# A nanobody against a Larkinella nucleotidyltransferase domain-containing protein

Target, the Larkinella protein or one domain of it: MLHSSLQAKLPQLIALLKNHKVKRAYAFGSVCTDRFTTQSDIDLLIDFEISEPFDGYAENFWNLEEELQKLLNRSVDLVPQHTLRNPYFISSVNRTRIPLYE

Starting nanobody, numbered sequentially: QVQLQESGGGLVQAGGSLRLSCAASGHTFLIKVVGWFRQAPGKEREFVGAIHTRTGRTSYADSVKDRFTISRDNAKNTVYLEMNNLKPEDTAVYYCAARHYNRDIVSSENWYDYWGQGTQVTVSS

This is the structural model for those sequences.
Amino acid sequence: MLHSSLQAKLPQLIALLKNHKVKRAYAFGSVCTDRFTTQSDIDLLIDFEISEPFDGYAENFWNLEEELQKLLNRSVDLVPQHTLRNPYFISSVNRTRIPLYE
Amino acid sequence: QVQLQESGGGLVQAGGSLRLSCAASGHTFLIKVVGWFRQAPGKEREFVGAIHTRTGRTSYADSVKDRFTISRDNAKNTVYLEMNNLKPEDTAVYYCAARHYNRDIVSSENWYDYWGQGTQVTVSS
């Protein structure tokens, strides 16, 4: 279940993601569990509109990460879906992930 | 997407120092943690230390604490392992490894996505 602090900002969060070329997004990790604390990062899995790197990708990624941290007033661990390859990490993500939009 | 290359290995006498480099190329902005591991002949690969690239926070194995220092140069996309007061038991192939996320155990090799080829460090008596 998504922590209430993230739910409260969900419309603004979704708008930011869409404005930065994200076609699908998920939360995962502690923000989706009862272990979320004031010390926790917010973990987001994102899928860009273009499945492979594109011109301006690094700048788009940095700007999105920075704006998300401002909006959420905490650290955000932003993970592009195309970087998923480690089976231990993939299993960890799949245990907790919740769609934000699809 | 990320390639890693170690350098700086070589032969050194006990008590000496070496600095290893881990140069990253490709989509380096996606790297969240860089770890150093080593493997001596006939032994399993073991954790040496790690650095979180955004914060600079470091962790070290007990066997190298106070002798080894990990640092970073984000402009060069390079992480360094500074090894001081080297001992013959530090003889090993040293690997750098990288991953795209901050959370979970940094000391387990299973959680790293990309690995360098390794660089030999030999410490003579």

Every structure here, and every gain or loss of binding, was computed rather than measured.

## CDR3 and the surface around target Phe89

Round 1 changed the binder's tyrosine 101, which lay against target Phe89, to glutamate. The model said this weakened the interface, and it found no reliable placement for the nanobody. A carboxylate is probably a poor substitute for a ring beside an aromatic partner. The starting design remained the reference, the best so far.

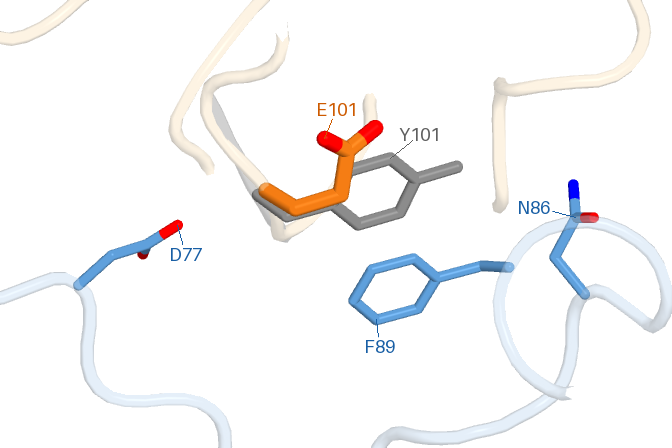
Tyrosine 101 to glutamate near target Asp77, Asn86 and Phe89, with the old side chain gray, the new one orange and the target blue. Only one of the repeated predictions is pictured each time, with dashes for its possible hydrogen bonds; the text counts only contacts that most of the models share.

Round 2 took asparagine 102, whose backbone hydrogen-bonded to target Asp77, to arginine. This was predicted to be about binding-neutral and was not kept. Arginine preserved that bond, rested on Asp77 and hydrogen-bonded to target Ser75 and the Val76 backbone. Burying a flexible, charged side chain may have cost what those contacts earned.

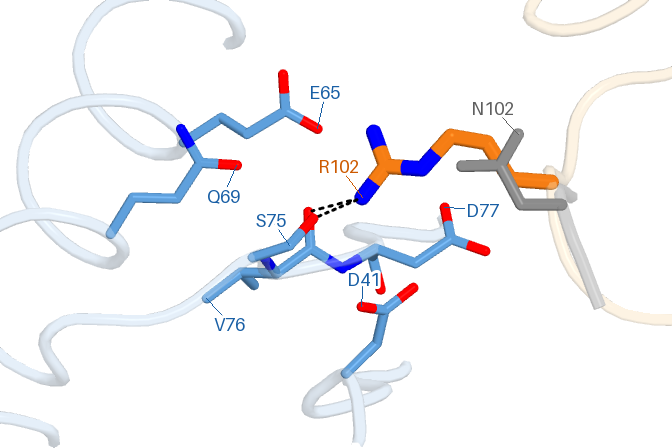
Asparagine 102 to arginine near target Ser75, Val76 and Asp77.

Round 3 changed arginine 103, which only grazed target Phe28, Gly29, Asp43 and Asp77, to isoleucine. Predicted affinity improved, and this became the reference. Isoleucine settled against target Phe89, suggesting that a compact hydrophobic group suited this spot better than a loosely held charge.

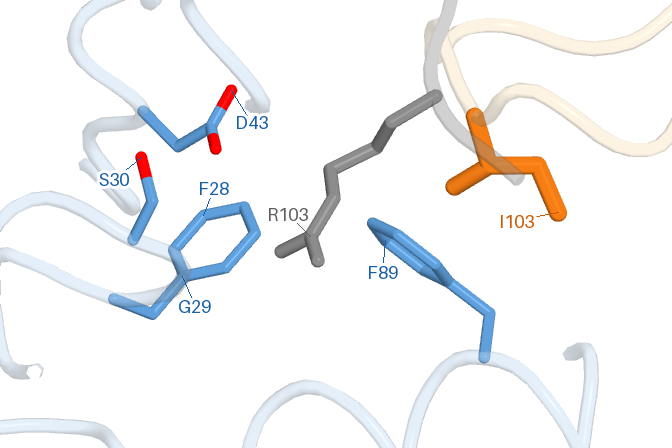
Arginine 103 to isoleucine near target Phe28, Asp43 and Phe89.

Round 4 combined tryptophan 111 to phenylalanine with tyrosine 112 to isoleucine. The tryptophan had leaned on target Tyr88 and Phe89, while the tyrosine just brushed Asn86. The pair sharply decreased the binder's predicted affinity, leaving no dependable pose, and was dropped. Shrinking the indole was a plausible cause, but neither substitution was tested alone.

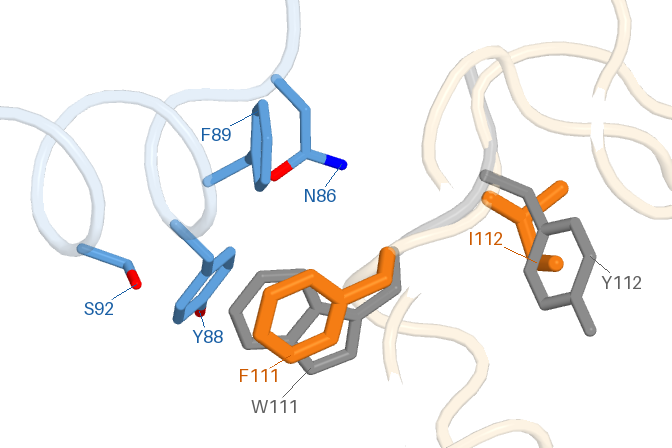
Tryptophan 111 to phenylalanine and tyrosine 112 to isoleucine near target Asn86, Tyr88 and Phe89.

## CDR1 and its CDR3 neighbors

Round 5 changed lysine 32, salt-bridged to target Asp77, to arginine, and isoleucine 105, which had no lasting target contact, to arginine. Modelled binding was probably indistinguishable from the reference, which stayed. Arg32 bridged both Glu65 and Asp77 on the target, while Arg105 found no steady partner. Either positive side chain seemed acceptable at 32.

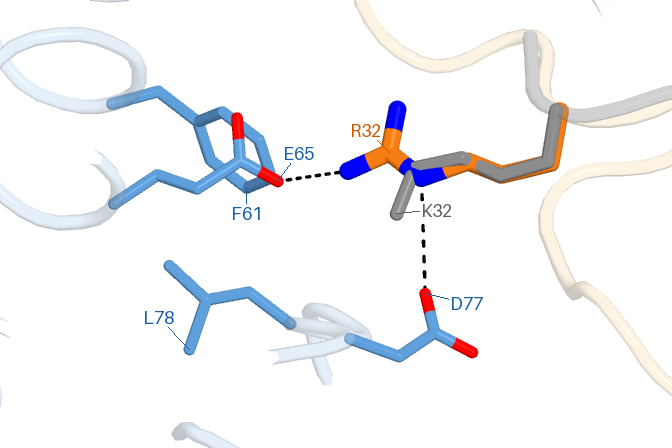
Lysine 32 to arginine near target Glu65 and Asp77.

Round 6 paired phenylalanine 29 to methionine with isoleucine 103 to alanine. Phe29 had nestled among target Tyr57, Ala58, Phe61 and Trp62, and Ile103 against Phe89. Here predicted binding fell, and the pair was set aside. Methionine reached the same helical patch, whereas alanine lost Phe89. Either that loss or a less snug methionine could have been responsible.

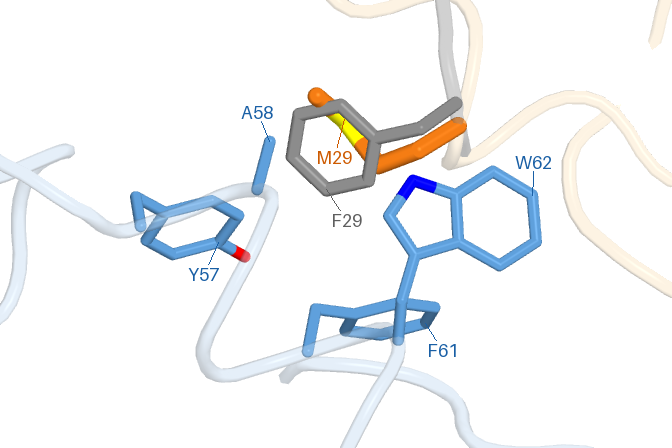
Phenylalanine 29 to methionine near target Tyr57, Ala58, Phe61 and Trp62.

Round 7 changed phenylalanine 29, in that same patch, to asparagine, and tyrosine 114, which lay on target Arg85, to tryptophan. The model indicated a much weaker interface with no trustworthy pose, so the reference stood. A small amide should match an aromatic patch poorly, though the bulkier residue at 114 may also have mattered.

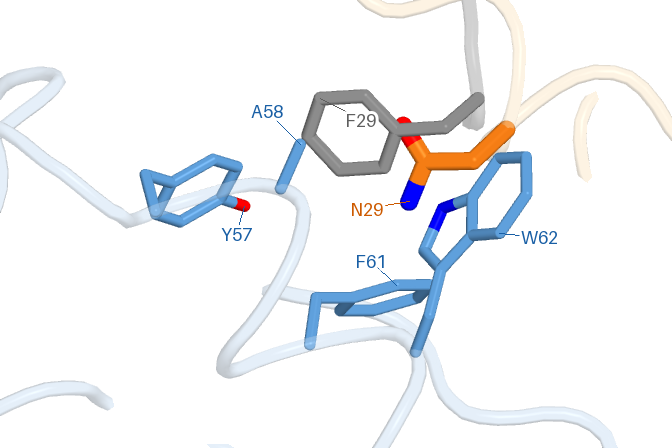
Phenylalanine 29 to asparagine near target Tyr57, Phe61 and Trp62.

## The contacts at target Thr83 and Asp77

Round 8 combined histidine 100 to phenylalanine with asparagine 102 to arginine. The histidine had touched target Thr83, and the asparagine's backbone had bonded to Asp77. The pair was a predicted gain for binding, and both were carried forward. Phe100 stayed on Thr83, while Arg102 held Asp77, hydrogen-bonded to Ser75 and formed a salt bridge with target Asp41. Arginine's earlier neutral result might point to the less polar ring at 100, but the reference had changed and the salt bridge was new, so credit could not be assigned.

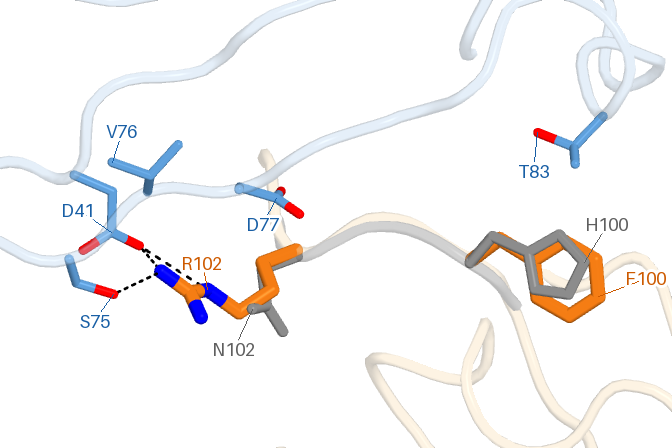
Histidine 100 to phenylalanine and asparagine 102 to arginine near target Asp41, Ser75, Asp77 and Thr83.

## The aromatic helix and the Arg85–Asn86 loop

Round 9 took phenylalanine 29, on the target's aromatic helix, to methionine, and aspartate 113 to leucine. The aspartate had sat against target Arg85 and Asn86, hydrogen-bonding to the latter. Expected affinity was greatly reduced, no convincing pose emerged, and neither was kept. Methionine had allowed a pose in round 6, which cast suspicion on leucine, whose side chain cannot hydrogen-bond.

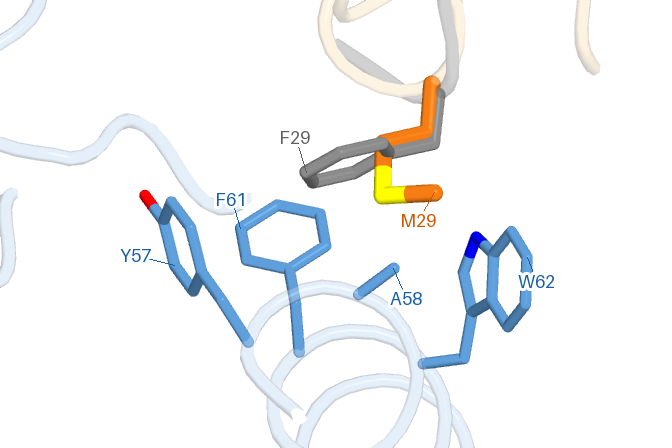
Phenylalanine 29 to methionine, with the variant laid onto the earlier design's pose, near target Tyr57, Phe61 and Trp62.

Round 10 changed only phenylalanine 29, between target Tyr57, Ala58, Phe61 and Trp62, to glutamine. This greatly decreased the binder's computed affinity and was discarded. Glutamine retained Ala58 and Trp62 but lost Tyr57 and Phe61, probably being too polar and slender to cover the patch.

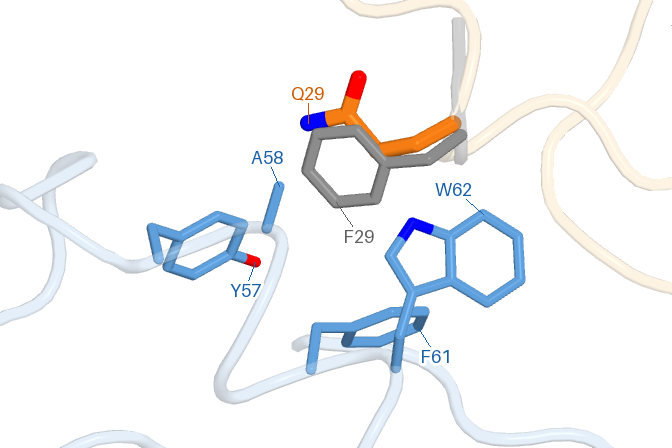
Phenylalanine 29 to glutamine near target Tyr57, Ala58, Phe61 and Trp62.

Round 11 took phenylalanine 29, with those same neighbors, to isoleucine. The model flagged it as probably looser than the reference, which was retained. Isoleucine lost the same contacts as glutamine, yet the penalty was milder. Hydrophobicity apparently helped, but could not replace a broad, flat ring.

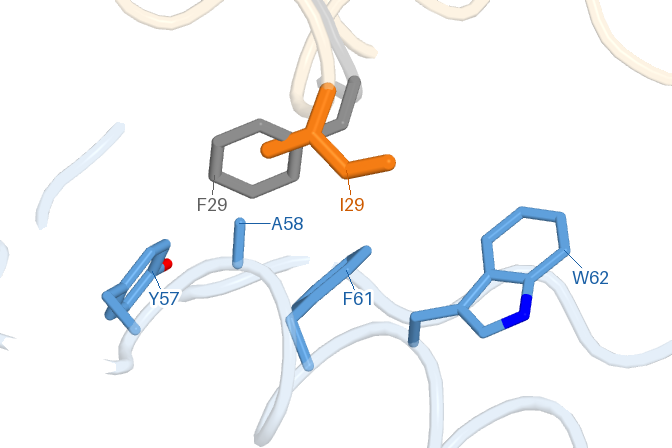
Phenylalanine 29 to isoleucine near target Tyr57, Ala58, Phe61 and Trp62.

Round 12 changed aspartate 113, beside target Arg85 and hydrogen-bonded to Asn86, to lysine. Here predicted binding dropped steeply, with no credible pose, and aspartate stayed. Lysine would bring a like charge to Arg85. Taken with the leucine variant, this suggested a need for a short, acidic hydrogen-bond acceptor.

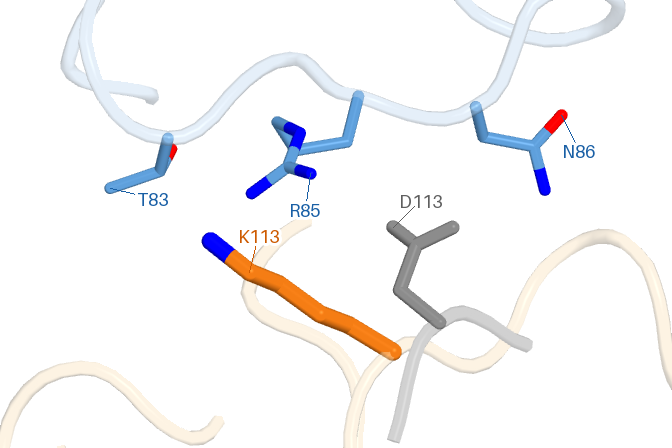
Aspartate 113 to lysine near target Thr83, Arg85 and Asn86.

## Across the face from target Phe89 to Asp77

Round 13 changed tyrosine 101, resting on target Phe89, to tryptophan. The model said this strengthened the interface, and it became the reference. The indole kept Phe89 and extended to target Asn86. More aromatic surface was the likely benefit, consistent with glutamate's poor showing here.

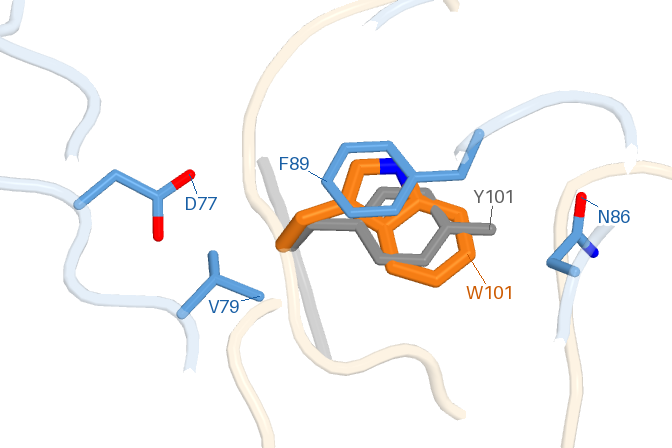
Tyrosine 101 to tryptophan near target Asn86 and Phe89.

Round 14 took lysine 32 to histidine. The lysine had salt-bridged target Asp77 and hydrogen-bonded to the Leu78 backbone. This was a large predicted loss for binding, without a reliable pose, and was rejected. Histidine is shorter and mostly neutral, so it presumably could not do what lysine and arginine did.

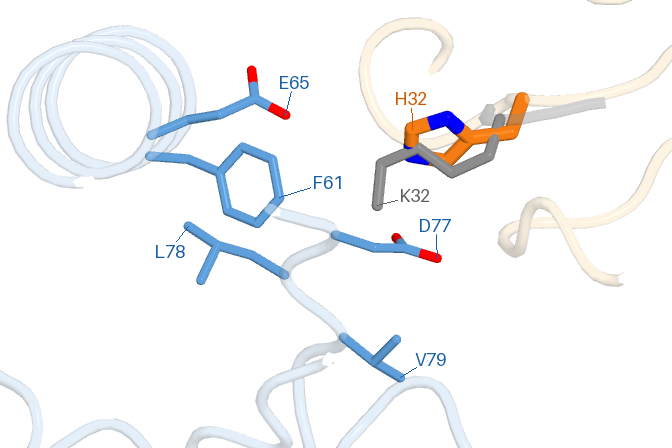
Lysine 32 to histidine near target Glu65, Asp77 and Leu78.

Round 15 joined phenylalanine 29 to isoleucine with arginine 102 to asparagine. Phe29 had covered the aromatic helix, and Arg102 had engaged target Asp41, Ser75, Val76 and Asp77. Predicted affinity was much reduced, and the reference held. Isoleucine reached the whole patch this time, but Asn102 kept only its backbone bond to Asp77. The drop exceeded that for isoleucine alone, hinting that arginine now contributed, although the references differed.

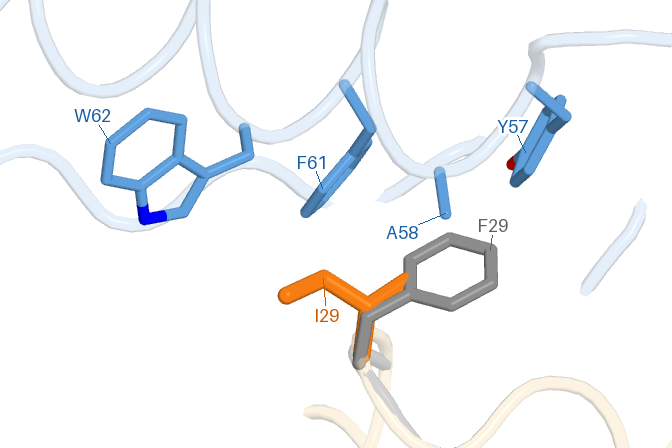
Phenylalanine 29 to isoleucine near target Tyr57, Ala58, Phe61 and Trp62.

Round 16 changed phenylalanine 100, lying on target Thr83, to threonine. The substitution markedly decreased the binder's predicted affinity and was not adopted. Threonine only skimmed target Leu78, Val79 and Thr83, and a new salt bridge from binder Lys32 to target Glu65 did not compensate. Filling this space seemed to take a ring.

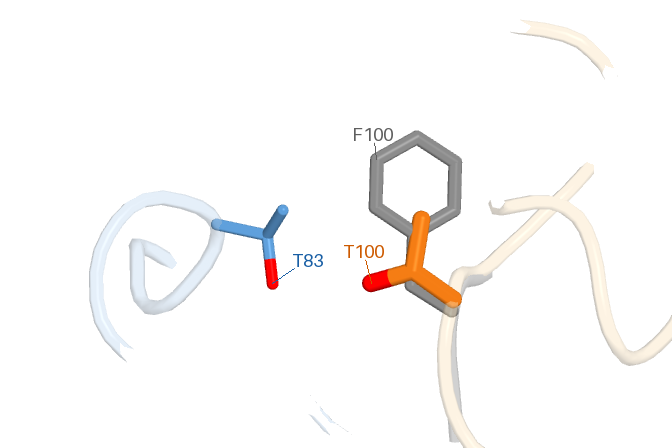
Phenylalanine 100 to threonine near target Thr83.

Round 17 took isoleucine 103, by now touching both Phe28 and Phe89 on the target, to asparagine. The model flagged it as probably far looser, so isoleucine stayed. Asparagine made no stable contact, and binder Arg54 and Asp104 lost hold of target Trp62 and Ser92, respectively. Like arginine and alanine, it probably lacked the compact nonpolar bulk these rings favored.

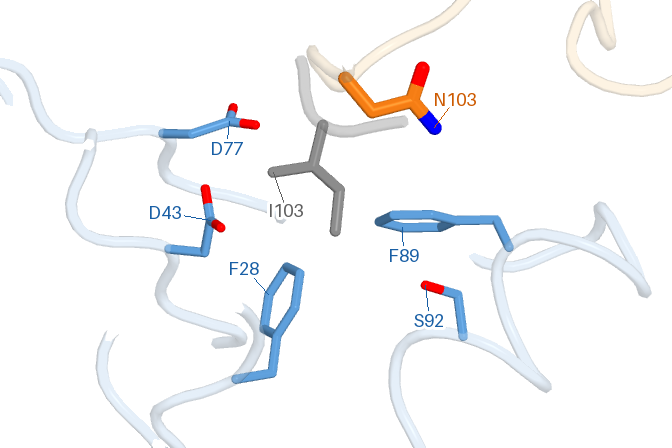
Isoleucine 103 to asparagine near target Phe28 and Phe89.

Round 18 combined lysine 32 to isoleucine with aspartate 104 to glycine. Lys32 had bonded to target Asp77 and the Leu78 backbone, and Asp104 to Ser92. Here computed binding fell heavily, and both were dropped. Neither new residue held the target, and binder Arg102 lost its bond to target Ser75. Removing the charge at 32 fitted the histidine result, but glycine may also have loosened CDR3.

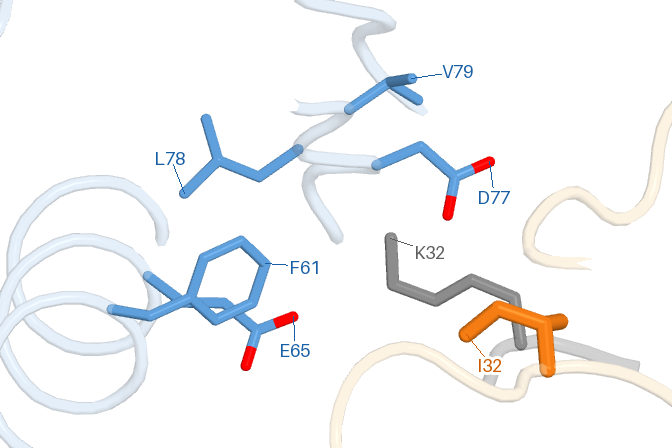
Lysine 32 to isoleucine near target Glu65, Asp77 and Leu78.

## The interface as a whole

The best design came from round 13 and carried Phe100, Trp101, Arg102 and Ile103. It was predicted to bind far better than the start, with moderate confidence in the modelled interface.

Its sequence: QVQLQESGGGLVQAGGSLRLSCAASGHTFLIKVVGWFRQAPGKEREFVGAIHTRTGRTSYADSVKDRFTISRDNAKNTVYLEMNNLKPEDTAVYYCAARFWRIDIVSSENWYDYWGQGTQVTVSS

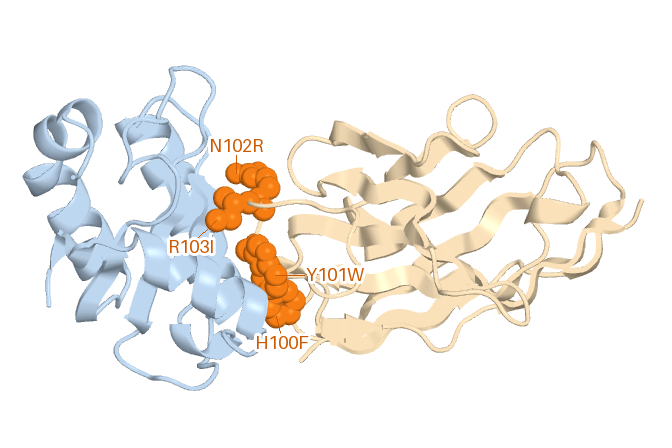
The final complex, with the target pale blue, the binder pale orange and the side chains that differ from the start as orange spheres.

The predictions favored covering the target's aromatic surfaces with well-fitted hydrophobic groups. Phenylalanine at binder position 29 suited the Tyr57, Phe61 and Trp62 patch best. Target Phe89 was best served by tryptophan at 101 and isoleucine at 103, alongside Trp111, which was never varied alone. Target Thr83 favored a ring at 100.

Around target Asp77, they favored a long positive side chain at binder position 32 and, less certainly, arginine at 102. Beside target Arg85 and Asn86, they favored aspartate at 113. They argued against small or polar residues at 29 and 103, threonine at 100, an acid at 101, and losing or reversing the charges at 32 and 113.